Substitutions in a minibinder against the MG101 helix-turn-helix domain

The target was the GntR-type helix-turn-helix domain of MG101, an uncharacterized transcriptional regulator from Mycoplasma genitalium.

Target sequence: AKKNQIIYRYIILKIQSFEWPANTRIFSERQLEIRFNSSRSQIRSVLATLLNKNIIRYTKNTPGYFVCKD

Starting minibinder sequence: MSKAEVIKQIRRNVNRTYLQKEVVGENEEFDNLYAGVRRDFKRALEGNASKKEFLRILDAQIALRDKVAKYLKARGLWDEVEPMD

Computed backbone of the complex, before any changes:
């Protein structure tokens, strides 16, 4: 739970500060797992929350997670 | 400070205001002010604005941070803000 909050904050702050601009690819699941030394399920839980809030989106054609339009 | 260093300071203050906002919660006035400063920053980055414009944004951001800090202190909530460092 605390690690999920840390991961969530990291992603939010990258988006809010425009280090990750709208419509650009964020870190992959693997990159996030490595950076936070966390499980796949923890990363997917955080990403699911971000997806549900429409902060990021997933695309199949260019697979990956992308920052939603402001 | 260089323009790049000013931008770095603005990004650090994004972190500080996020931590304050976690304690404030929903507040229309503060949400609107945050959005305004963020919009100005986005436009400045996209337009490759001068250092002077980034300094104006930083000054506005610091003023907003201090206003929110005062609000939290008045309500006895300041100690609940997660330390950044």

All structures and binding effects were computed rather than measured, and may be mistaken.

1. The starting design served as the reference for a variant with N to R at position 15 and I to K at position 62. Binder N15, in helix 1, lay against target L13, while I62, in helix 3, had no stable contact. Predicted binding was essentially unchanged, and neither substitution was kept. R15 still touched L13 but brought its positive charge near target R9, which lost its salt bridge to binder E22.

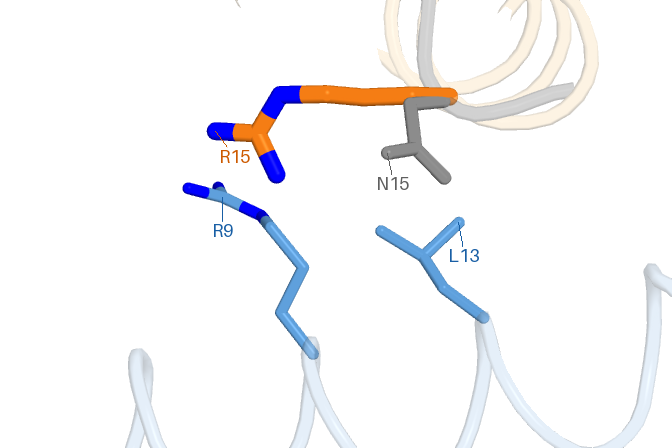
N to R at position 15 beside target R9 and L13, with the old side chain gray, the new one orange and target residues blue. In every panel, a dashed line is a polar contact in that particular model; some don't hold up in repeat predictions, and the text doesn't count them.

2. L to F at position 19 replaced a helix 1 leucine that rested on target R9. Computed binding went down, so the leucine stayed. F19 reached target R9, I12 and L13, but the binder shifted: its E22 left R9 for target Y8 and K53, its Y18 lost L13, and its R38 lost a hydrogen bond to the target I15 backbone. The bulkier ring probably gained contacts at the expense of the overall fit.

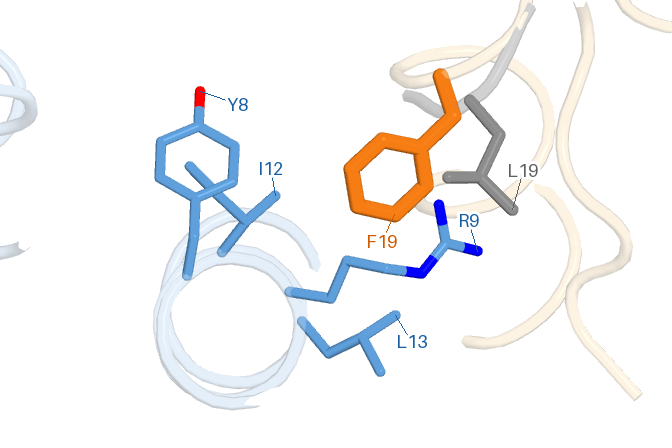
L to F at position 19 with target Y8, R9, I12 and L13, the old binder overlaid on the new pose.

3. This variant combined R to H at position 11, V to E at 14, E to S at 22 and K to H at 42. In helix 1, R11 had touched target S17 and E19, V14 had touched target Q16 and S17, and E22 had paired with target R9; K42, in helix 2, had met target F18 and D70. The calculation strongly disfavored the set, and it was discarded. The binder could no longer be placed reliably. Burying a charge at position 14 may have contributed, but no substitution was isolated.

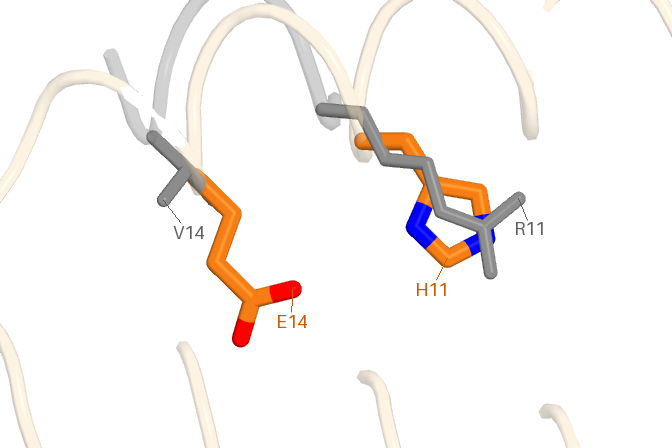
R to H at position 11 and V to E at 14, the old binder overlaid on the new pose.

4. R to G at position 11 removed a side chain that lay along target S17 and E19 and hydrogen-bonded to the S17 backbone. The modelled interaction got stronger, and this variant became the reference. G11 only grazed S17, binder N15 gained a hydrogen bond to the target L13 backbone, and binder K42 lost its salt bridge to target D70. Helix 1 may have settled differently, though these contacts did not clearly explain the gain.

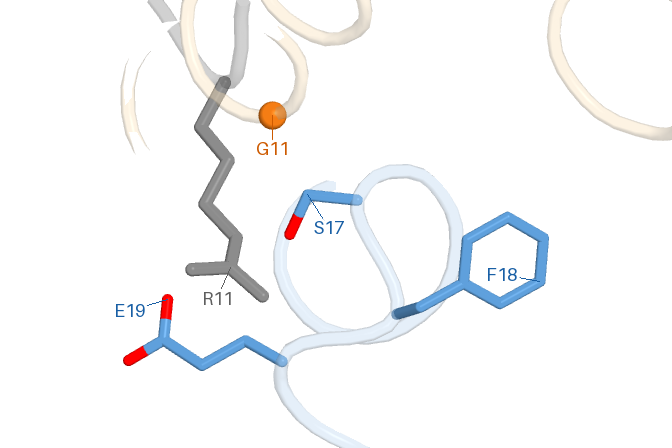
R to G at position 11, with target S17, F18 and E19.

5. E to D at position 22 shortened the acidic side chain that formed a salt bridge with target R9. Computed binding held about level, and E22 was retained. D22 made no lasting contact, presumably for lack of reach, which suggested that the bridge contributed little. Exposed ion pairs often do, because water competes for both charges.

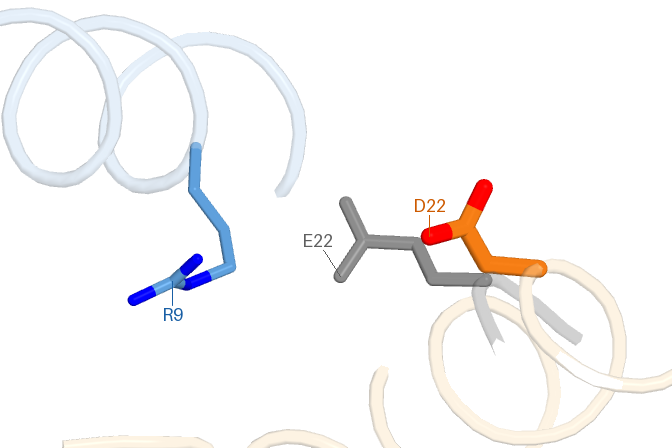
E to D at position 22, with target R9.

6. V to I at position 37 was paired with E to P at position 82. V37, in helix 2, had no stable target contact, and E82, in the C-terminal loop, only brushed target R9. Predicted binding was improved, and both substitutions entered the reference. P82 rested against R9, I37 stayed off the interface, and binder N15 lost its hydrogen bond to the target backbone. Proline may have stiffened the tail and offered the arginine a nonpolar surface, although an internal effect of I37 could not be excluded.

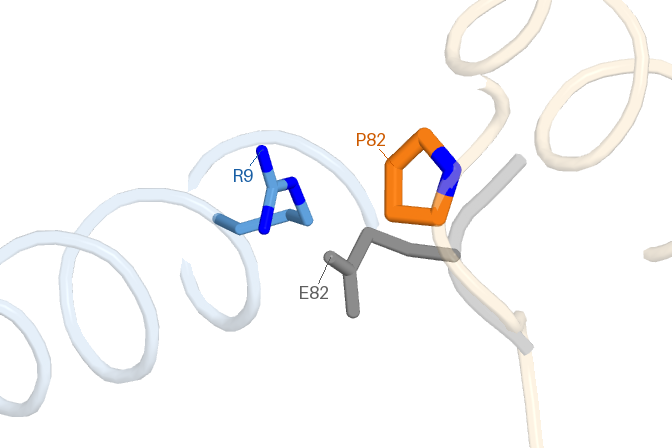
E to P at position 82, with target R9.

7. The next variant carried Q to E at position 9, G to R at 11 and E to Q at 80. G11 had grazed target S17, while Q9 in helix 1 and E80 in the tail had no regular partner. The combination was computed to be slightly favorable and became the reference. Of the new residues, only R11 engaged the target, hydrogen-bonding to the backbones of S17 and F18 and lying against S17 and E19. The F18 bond, absent from the starting design, might explain why arginine now suited a site where its removal had helped, but the other substitutions could also have contributed.

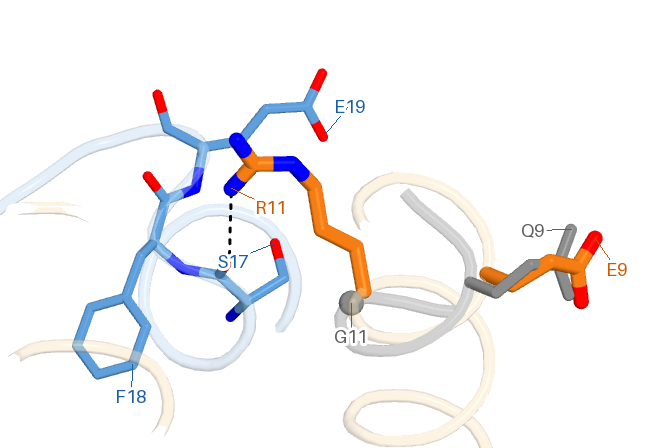
G to R at position 11 and Q to E at 9, with target S17, F18 and E19.

8. E to P at position 26 and W to A at position 78 altered two loop residues without persistent target contacts. Computed binding went down sharply, and neither was kept. The new residues also stayed off the target, yet binder R11 lost its bond to target F18, and binder Y18 and L19 lost target Q16 and L13, respectively, while other contacts formed. An indirect effect on the binder's shape seemed plausible, since proline restricts the backbone and alanine cannot fill a tryptophan's space.

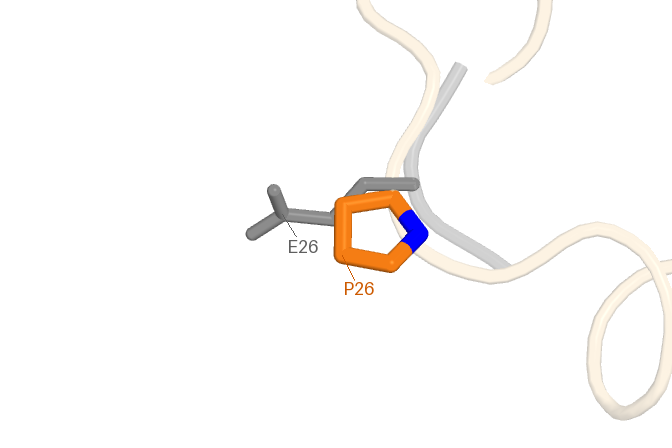
E to P at position 26 of the binder.

9. Four substitutions were made together: V to D at position 14, N to R at 15, R to N at 38 and K to F at 42. V14, N15 and K42 had touched target Q16, L13 and F18, respectively. R38, in helix 2, had hydrogen-bonded to target Q16, leaned on F18 and paired with D70. The modelled interaction got much weaker, and the variant was dropped. No dependable binding arrangement emerged. Losing the long, positive R38 and placing an acid at position 14 were both plausible causes, but could not be separated from the other changes.

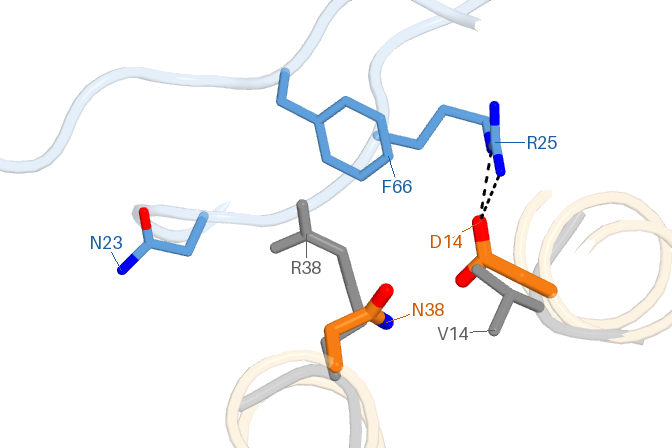
R to N at position 38 and V to D at 14 with target N23, R25 and F66, the old binder overlaid on the new pose.

10. L to G at position 19 and P to E at position 82 replaced two residues that lay against target R9; L19 also touched target L13. Predicted binding was reduced, and the reference stood. G19 had no stable contact, while E82 formed salt bridges with target K2 and R9. The ion pairs apparently did not repay the lost nonpolar packing, and glycine may also have loosened helix 1.

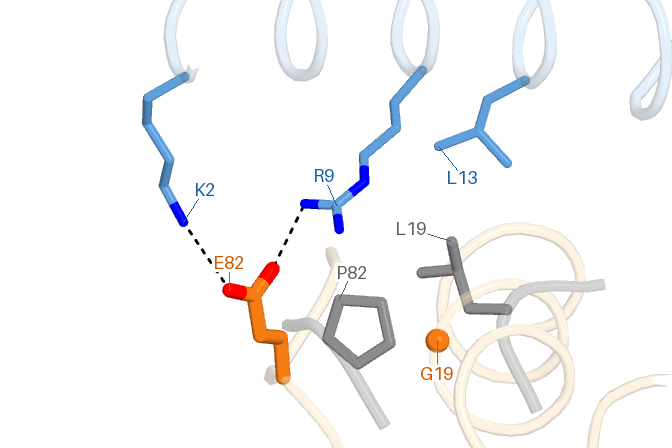
P to E at position 82 and L to G at 19, with target K2, R9 and L13.

11. N to R at position 15 and P to E at position 82 were combined with K to A at position 51. N15 had touched target L13 and P82 target R9, while K51, in helix 3, had no partner. The variant was slightly disfavored by the calculation and was set aside. E82 formed a salt bridge with R9, but R15, still on L13, brought a like charge near that same arginine, and binder L19 lost its L13 contact. Repulsion and poorer packing may have narrowly outweighed the bridge.

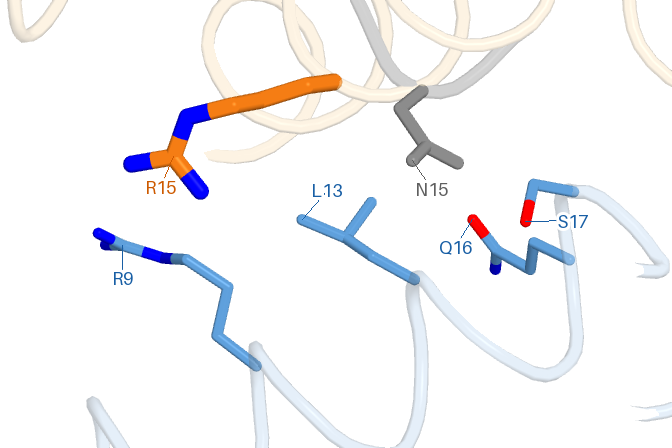
N to R at position 15, with target R9, L13, Q16 and S17.

12. A to K at position 74 changed a helix 3 residue with no consistent target contact. The modelled interaction stayed about as strong, and A74 remained. K74 likewise found no partner. Binder R38 lost its salt bridge to target D70, hinting that this ion pair was dispensable too.

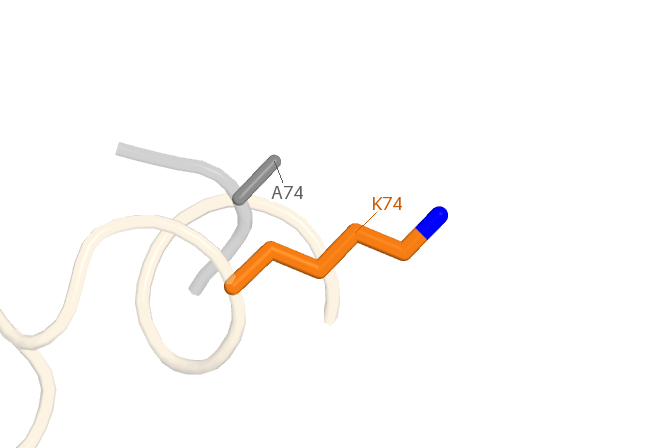
A to K at position 74 of the binder.

13. This variant comprised N to Q at position 13, Q to A at 61, Q to K at 80 and P to E at 82. Of these binder residues, only P82 had touched the target, at R9. Predicted binding was effectively unchanged, and nothing was carried forward. E82 both lay against R9 and formed a salt bridge with it, so glutamate could perhaps stand in for proline when the packing survived.

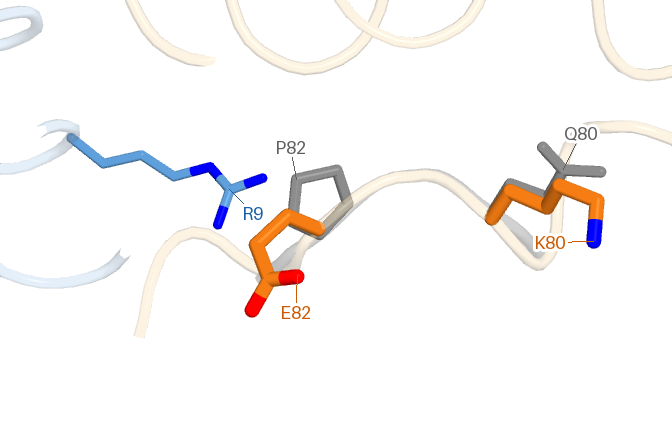
P to E at position 82 and Q to K at 80, with target R9.

14. F to W at position 30 in helix 2, F to M at 54 and Q to M at 61 in helix 3, and W to A at 78 in the tail all replaced residues without stable target contacts. Computed binding went up slightly, making this variant the reference. None of the new side chains engaged the target, and binder E22 lost its bridge to target R9, so the contacts left the gain unexplained. Tolerance of A78 here pointed toward P26 as the problem in variant 8, unless the accompanying substitutions compensated.

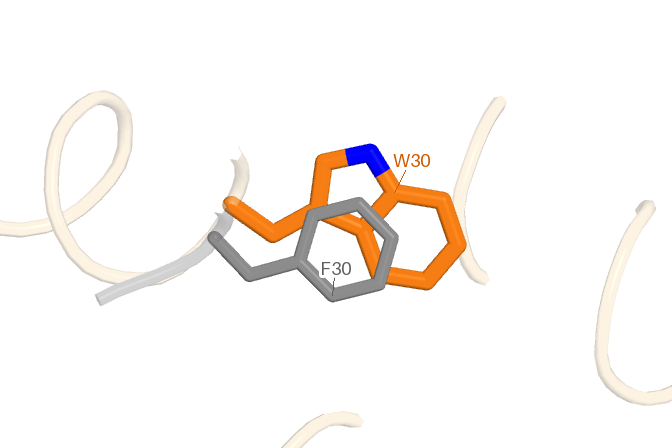
F to W at position 30 of the binder.

Variant 14 was the best design overall, with a confidently modelled interface and predicted binding greatly improved over the start.

Final sequence: MSKAEVIKEIRRNVNRTYLQKEVVGENEEWDNLYAGIRRDFKRALEGNASKKEMLRILDAMIALRDKVAKYLKARGLADQVPPMD

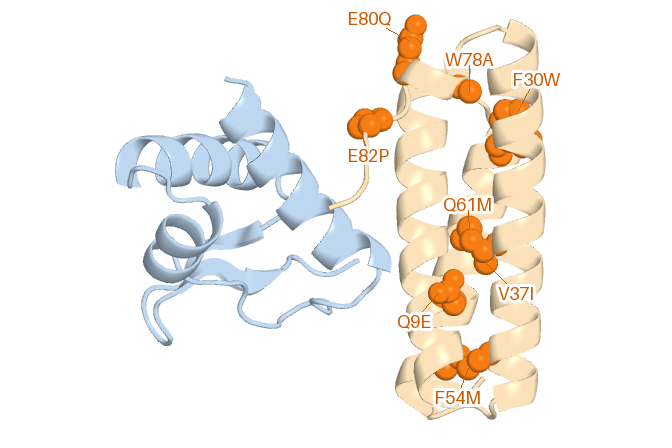
The whole final complex, with the target pale blue, the binder pale orange and side chains that differ from the start as orange spheres.

The predictions favored a binder that covered the target helix from R9 to S17 and the adjoining F18. On binder helix 1, this meant a small nonpolar V14 against target Q16, a neutral N15 against L13, an aromatic Y18 across I12, L13 and Q16, and a medium-sized aliphatic L19 against R9 and L13. Position 11 accepted either glycine or an arginine bonded to the target backbone. On helix 2, binder Y34 hydrogen-bonded to target Q16, binder R38 reached the target backbone at I15 and Q16, and binder F41, K42 and L45 gathered around target F18. Positions 18, 34, 41 and 45 were never varied, so their roles rested on the modelled structure alone. In the tail, a residue at position 82 lying against target R9, such as proline, appeared useful.

The calculations disfavored phenylalanine at binder position 19, as well as combinations containing glycine at 19, an acid at 14, proline at 26 or the loss of R38. Arginine at 15, close to target R9, brought no predicted benefit. Overall, computed binding seemed to depend more on well-fitted packing and hydrogen bonds to the target backbone than on additional salt bridges.